The target is a DUF3846 domain-containing protein from an unclassified Pseudonocardia.

Target sequence: MNETATIKVMTIAPNGDLSDVELPSGNVLQGLYSAIGCHCVDLLRLTDTLDMWVDDDGLMNGSAVNMPATAVAHAFGWTHQIYAGTVVLAEHSANGDTVSLRPELRAAVRGILGA

Starting minibinder: MEEYLKEALKGARKMLKEHPDKELAWEVFRIFAEAFVKFVTGEKKDEAILKEIKERLKKQGLTLEEFEKLYGR

Co-folded model of the target and the binder:
């Protein structure tokens, strides 16, 4: 009902910091740009619902290598690339809309990374 | 199972830092990370998860016992 409703996503910083972040549900792309600090994103589909959003130019623009994010991507089969910069984990609905990351998946990512 | 997988992931992160064969270390980390997601989402029973872990480690030439001895705790 409220257009200012949010979705809850998780950022992984290159230093390994994990943060729960709310993005406006009506302006997810701008929220991703702000959270990542970029102007162009790429999407890694990790599972049927789990997504990782990355800076599309991160390897070329001097961003720090993100080994924690790379570890998560590798765990789900994205094994041929290193990722750089802050990334965002979220989910998508059957319609392709970006939605909140489920609490159990937030816990799983923290467990995977030791946080 | 949850505590077991958290400890295994801790060991896998240690292996990523220390082991000279980084390709092996990444695969071991992947094995336990995928198992943990299957566990927390309820995708598979504990026994099936453990069986899959053992099979995948064996393909890498490693047993659970060897991994736990080197990287446990």
């Amino acid at each position: 009902m409220n257009e200012t409703a949010t979705i809850k996503v998780m950022t992984i910083a290159p230093n390994g910091d994990l943060s729960d972040v709310e993005l406006p549900s009506g302006n997810v792309l701008q929220g991703l740009y702000s959270a990542i600090g970029c102007h162009c994103v790429d999407l890694l589909r990790l599972t049927d619902t789990l997504d990782m959003w990355v800076d599309d130019d991160g390897l070329m623009n001097g961003s720090a290598v993100n080994m924690p994010a790379t570890a998560v991507a590798h765990a789900f089969g994205w094994t041929h690339q290193i990722y750089a910069g802050t990334v965002v984990l979220a989910e998508h609905s059957a319609n392709g809309d970006t939605v909140s990351l489920r609490p159990e998946l937030r816990a799983a990512v923290r467990g995977i990374l030791g946080a | 199972m949850e505590e077991y997988l958290k400890e295994a992931l801790k060991g896998a992160r240690k292996m990523l830092k220390e082991h000279p064969d980084k390709e092996l270390a990444w695969e071991v980390f992947r094995i336990f990370a995928e198992a943990f997601v299957k566990f927390v989402t309820g995708e598979k029973k504990d026994e099936a998860i453990l069986k899959e872990i053992k099979e995948r480690l064996k393909k890498q030439g490693l047993t659970l016992e060897e991994f736990e001895k080197l990287y446990g705790r």

All structures and binding outcomes here are computed predictions, not laboratory measurements.

## Round 1: Phe29 to Ala

Phe29, on the binder's second helix, rests against the target's Ala71 and Ile112. If we mutate it to Ala, do we lose affinity?

Prediction: Yes, affinity falls. The binder can no longer be placed reliably on the target. A methyl group probably leaves empty the hydrophobic space that the ring fills. The starting design remains the current lead.

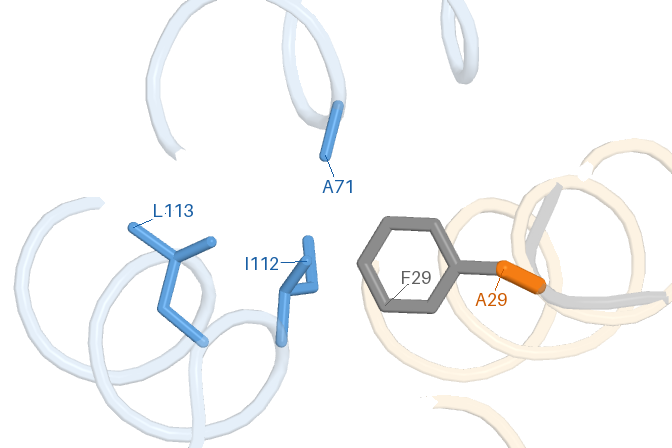
Phe29 (gray) to Ala (orange), overlaid on the earlier pose, with target Ala71, Ile112 and Leu113 in blue. Only one of the repeated predictions is pictured each time, with dashes for its possible hydrogen bonds; the text goes by what most predictions agree on, which may be fewer bonds.

## Round 2: Ala33 to Glu

One turn along, the binder's Ala33 touches target Ile112. Is it true that Ala33 to Glu would leave binding unaffected?

Prediction: No, binding would drop. No dependable bound arrangement emerges, likely because Glu brings both bulk and charge to a close hydrophobic contact.

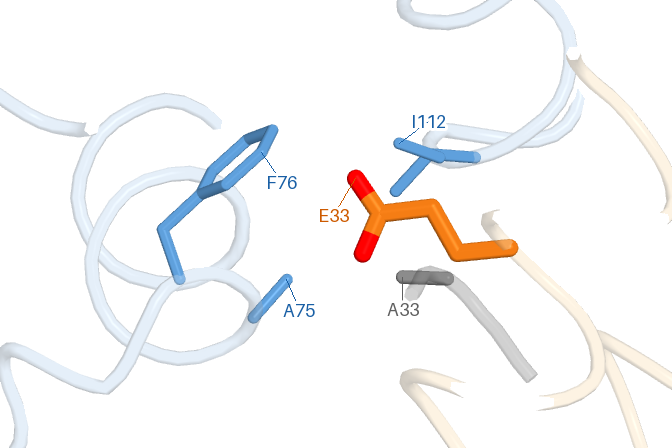
Ala33 to Glu, with target Ala75, Phe76 and Ile112.

## Round 3: Leu9 to Lys

Leu9 reaches target Ile112 from the binder's first helix. Say we swap it for Lys: gain, loss, or no real change in binding?

Prediction: Loss. The binder's placement becomes uncertain. A flexible, charged side chain is presumably a poor substitute for Leu as a cover for Ile112.

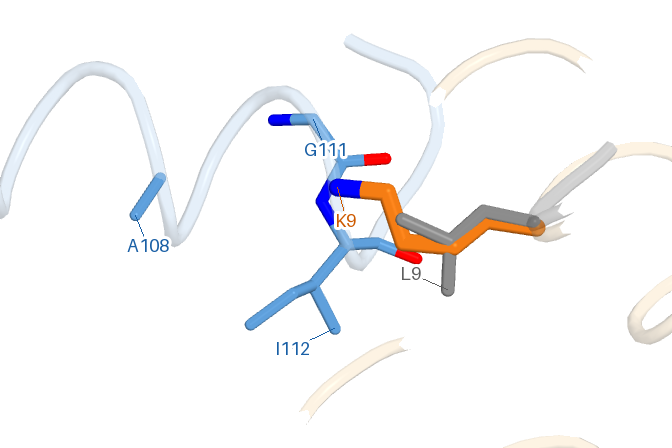
Leu9 to Lys, overlaid on the earlier pose, with target Ala108, Gly111 and Ile112.

## Round 4: Thr41 to Trp

Thr41, on the binder's second helix, only grazes target Leu105. If we introduce Trp here, should we expect the binder to improve?

Prediction: No, expect a decline. The complex is no longer modelled with confidence. The large indole ring may have too little room to turn a glancing contact into a snug one.

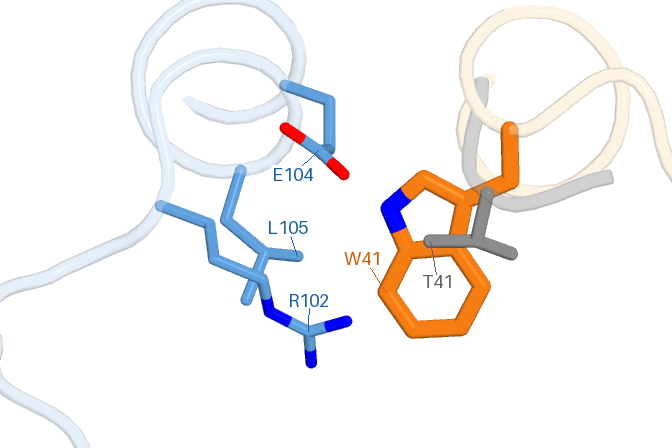
Thr41 to Trp, with target Arg102, Glu104 and Leu105.

## Round 5: Phe29 to Tyr

The binder's Phe29 still meets target Ala71 and Ile112. If we make it Tyr, do we lose affinity?

Prediction: No, affinity is kept. Tyr retains both contacts and adds a hydrogen bond to the Ile112 backbone. Set beside the Ala result, this suggests the ring is what matters, while the new bond may only repay the cost of taking a hydroxyl out of water. The current lead keeps Phe.

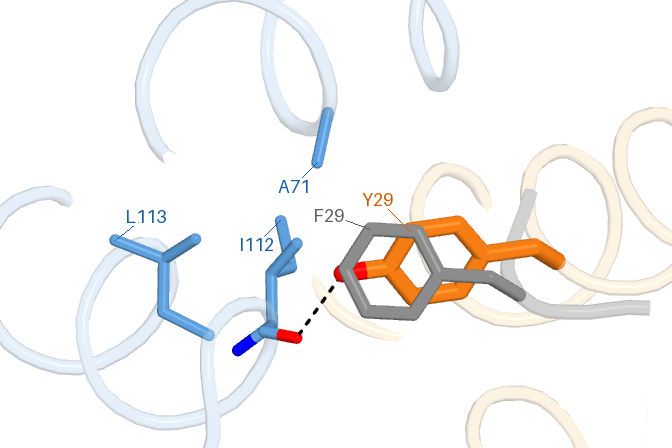
Phe29 to Tyr, with target Ala71, Ile112 and Leu113.

## Round 6: Ala33 to Arg

The binder's Ala33 sets its methyl against target Ile112. Would Ala33 to Arg leave binding unaffected?

Prediction: No, binding would drop. The variant finds no convincing position on the target. Since both Glu and Arg do worse, the trouble is probably size or burying a charge of either sign.

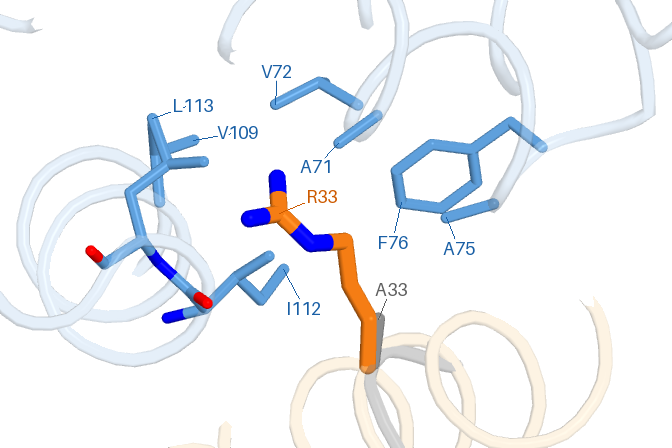
Ala33 to Arg, overlaid on the earlier pose, with target residues including Val72, Phe76, Val109 and Ile112.

## Round 7: Ala33 to Ser

Say we instead change the binder's Ala33, next to target Ile112, to Ser. Gain, loss, or no real change in binding?

Prediction: Gain. Ser keeps the Ile112 contact and is apparently small enough to fit, though the contacts do not explain why it beats Ala. Ser33 joins the current lead.

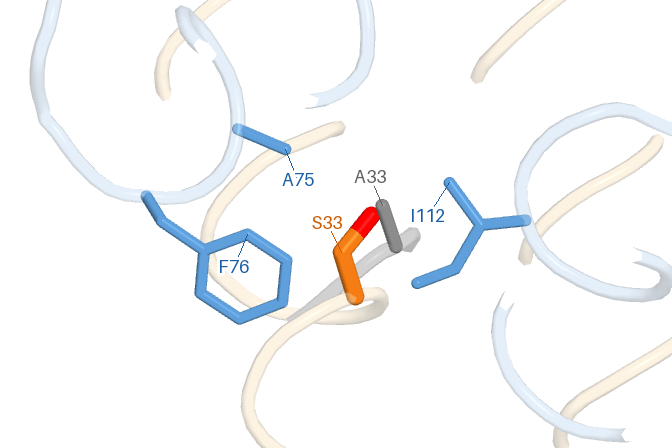
Ala33 to Ser, with target Ala75, Phe76 and Ile112.

## Round 8: Phe36 to Met

Phe36, on the binder's second helix, lies across target Ala108 and Gly111. If we introduce Met, should we expect an improvement?

Prediction: Yes, a large one. Met touches Ala108 but gives up Gly111. These tiny residues leave the target's helix backbone close to the surface, and a slim, flexible chain may settle there more easily than a rigid ring. Met36 is carried forward with Ser33.

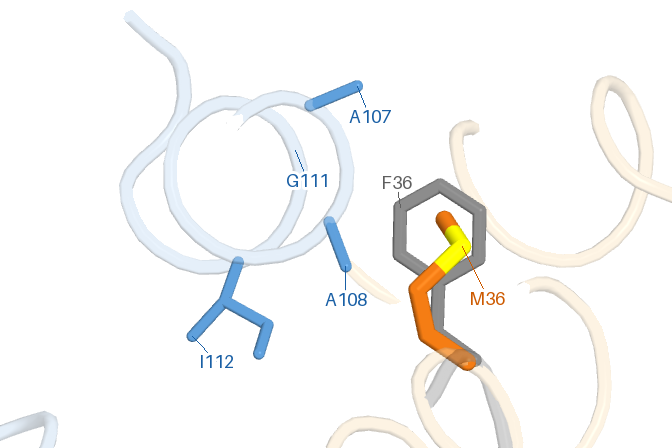
Phe36 to Met, with target Ala107, Ala108, Gly111 and Ile112.

## Round 9: Glu34 to Phe

Glu34, also on the binder's second helix, leans on target Phe76. If we make it Phe, do we lose affinity?

Prediction: Yes, affinity falls. The new ring still touches Phe76 but gains no other partner. Pairing two aromatics is no guarantee of benefit, and the contacts leave this loss unexplained.

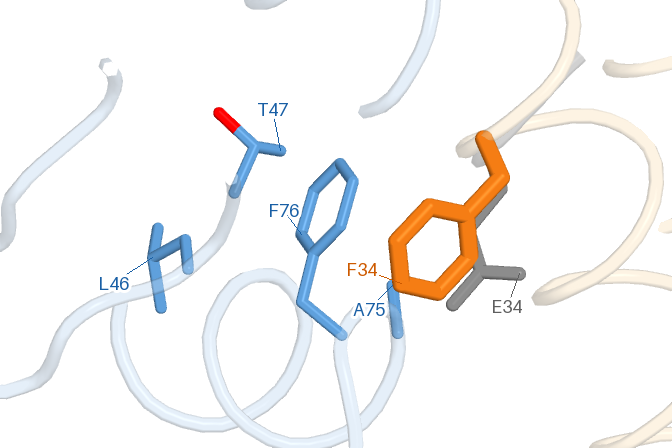
Glu34 to Phe, with target Leu46, Thr47, Ala75 and Phe76.

## Round 10: Ser33 to Asp

The current lead's Ser33 sits against target Ile112. Is it true that Ser33 to Asp would leave binding unaffected?

Prediction: No, binding would drop sharply. The bound position becomes unreliable. Asp is short, but its carboxylate is probably costly to bury among hydrophobic side chains.

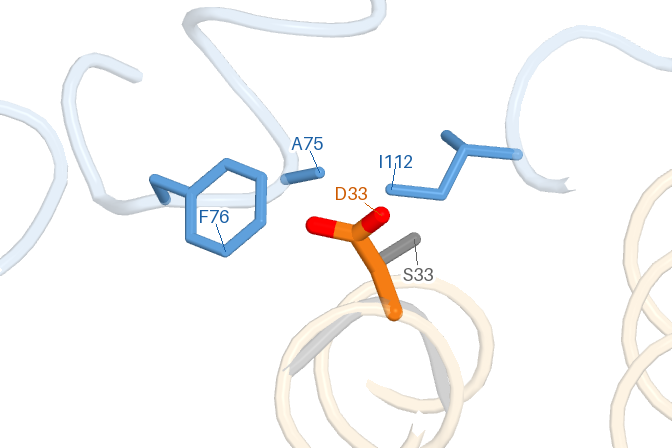
Ser33 to Asp, overlaid on the earlier pose, with target Ala75, Phe76 and Ile112.

## Round 11: Leu9 to Ile

The binder's Leu9 contacts target Ile112. Say we replace it with its isomer, Ile: gain, loss, or no real change?

Prediction: A large loss. The binder cannot be docked with any certainty. Ile is similarly hydrophobic but branches nearer the backbone, so this position seems to need Leu's shape as well as its oiliness.

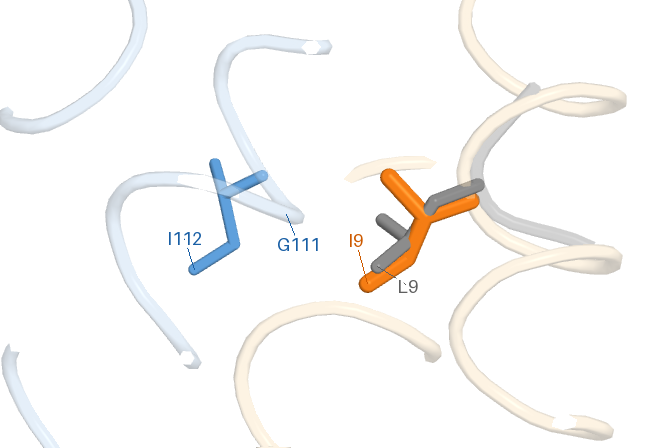
Leu9 to Ile, with target Gly111 and Ile112.

## Round 12: Arg30 to Asp

Arg30, on the binder's second helix, touches target Ala75. If we reverse its charge with Asp, should we expect the binder to improve?

Prediction: No, expect no meaningful change. Asp keeps Ala75 and both touches and hydrogen-bonds to target His74. Elsewhere, binder Met36 picks up target Ile112, while binder Phe29 loses a contact with Ala75. These shifts may cancel out, and the current lead keeps Arg.

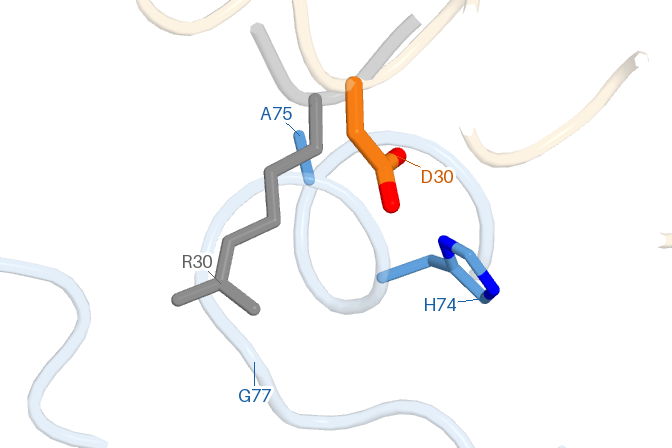
Arg30 to Asp, with target His74, Ala75 and Gly77.

## Round 13: Trp26 to Lys

Trp26, early in the binder's second helix, covers target Ala71 and His74. If we make it Lys, do we lose affinity?

Prediction: Yes, affinity falls steeply. Lys makes no consistent contact with the target. Its narrow, charged chain likely cannot replace the broad face of the indole.

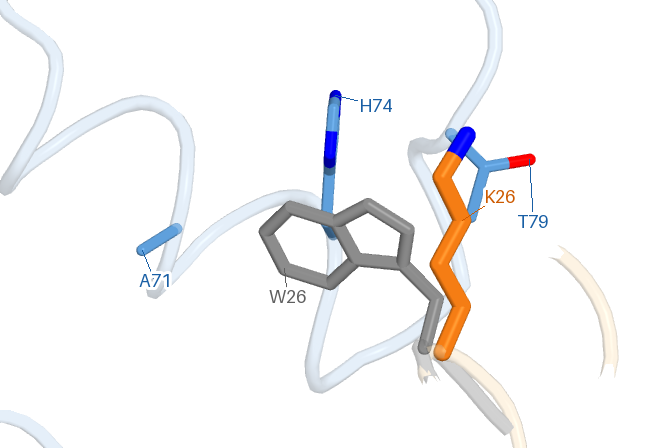
Trp26 to Lys, with target Ala71, His74 and Thr79.

## Round 14: Ser33 to Tyr

We return to binder Ser33 and its contact with target Ile112. Would Ser33 to Tyr leave binding unaffected?

Prediction: No, binding would drop a long way. No trustworthy complex is modelled. Tyr is uncharged, which suggests that bulk alone can spoil this site.

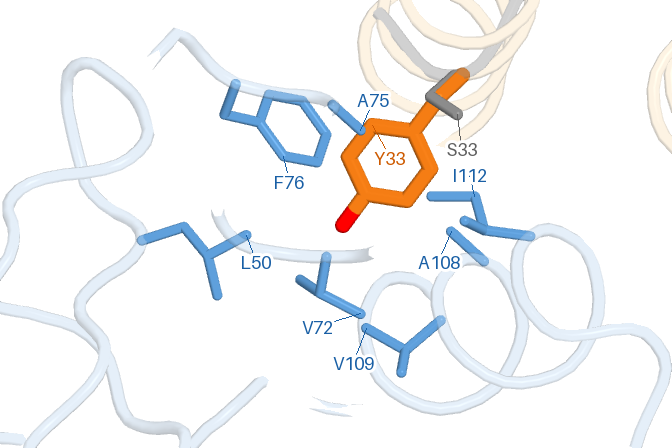
Ser33 to Tyr, overlaid on the earlier pose, with target residues including Leu50, Val72, Phe76 and Ile112.

## Round 15: Val37 to Ile

Val37, on the binder's second helix, nestles against target Phe76 and Leu105. Say we extend it to Ile: gain, loss, or no real change?

Prediction: Loss. Ile keeps both partners and reaches target Ile112, as does binder Met36. The added contacts do not account for the decline, though the extra carbon may crowd an already good fit.

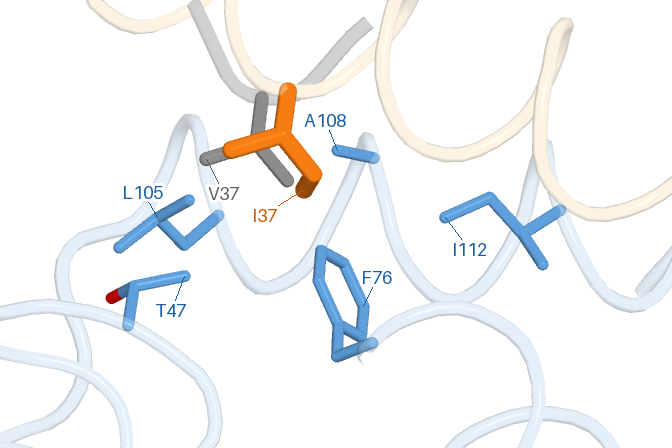
Val37 to Ile, with target residues including Phe76, Leu105 and Ile112.

## Round 16: Arg13 to Phe

From the binder's first helix, Arg13 hydrogen-bonds to the backbone of target Gly111 and Ile112 and touches Leu113. If we introduce Phe, should we expect an improvement?

Prediction: No, expect a severe decline. The binder's position is left in doubt. Backbone carbonyls at the end of a helix welcome a positively charged hydrogen-bond donor, and Phe's inability to serve as one is the likely cause.

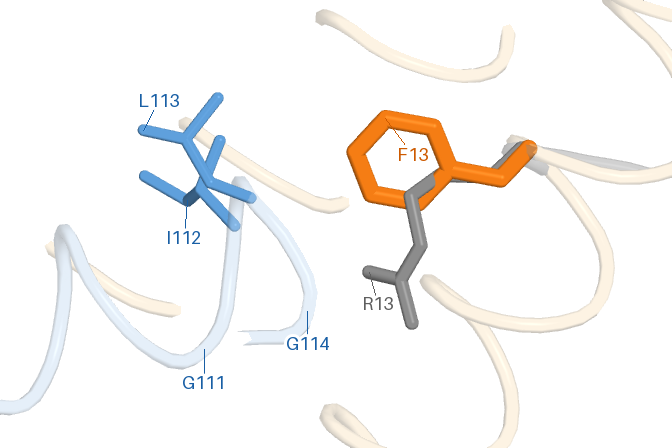
Arg13 to Phe, overlaid on the earlier pose, with target Gly111, Ile112, Leu113 and Gly114.

## Round 17: Glu34 to Gln

The binder's Glu34 lies beside target Phe76. If we make it Gln, do we lose affinity?

Prediction: No, we gain it. Gln keeps Phe76 and hydrogen-bonds to the backbone of target Ala75, while binder Arg30 gains a contact with target His74. The amide can donate a hydrogen bond, unlike the side chains of Glu and Phe, which plausibly explains its advantage. Gln34 joins the current lead.

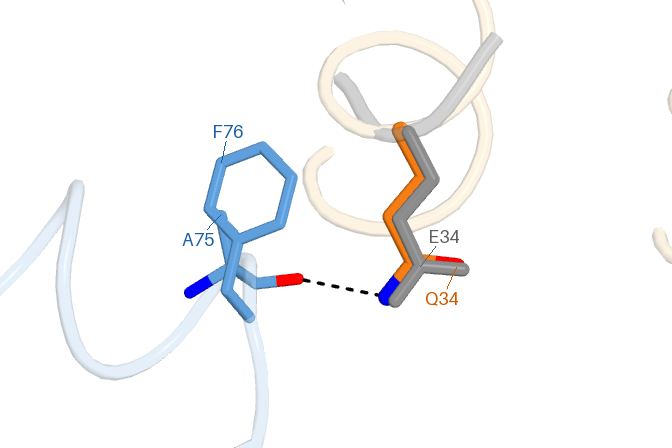
Glu34 to Gln, with target Ala75 and Phe76.

## What this target wants

The best design combines Ala33 to Ser, Glu34 to Gln and Phe36 to Met, and is predicted to bind far better than the start.

Final sequence: MEEYLKEALKGARKMLKEHPDKELAWEVFRIFSQAMVKFVTGEKKDEAILKEIKERLKKQGLTLEEFEKLYGR

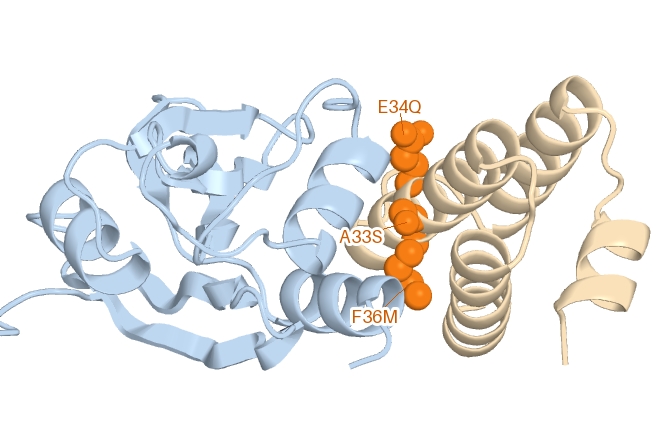
The final complex, with the target in pale blue, the binder in pale orange and the mutated side chains as orange spheres.

The predictions favor a binder that fits closely around target Ile112 and along the stretch from Ala71 to Phe76. On the binder's first helix, that means Leu9 against Ile112, where neither Lys nor Ile substitutes, and Arg13 bonding to the backbone at the end of the target helix.

On the binder's second helix, they favor broad rings at Trp26 and Phe29, with Tyr also tolerated at 29. Position 33 should be small and uncharged, with Ser the best tried. Position 34 benefits from Gln's neutral hydrogen-bond donor, 36 from flexible Met, and 37 from compact Val. Position 30 accepts either Arg or Asp. Binder Val40, never varied, and Thr41 complete the modelled interface near target Leu105.

The predictions argue against charge or bulk at binder position 33, removing the rings at 26 and 29, and larger hydrophobic residues at 34, 37 or 41. Extra contacts alone do not reliably improve predicted binding.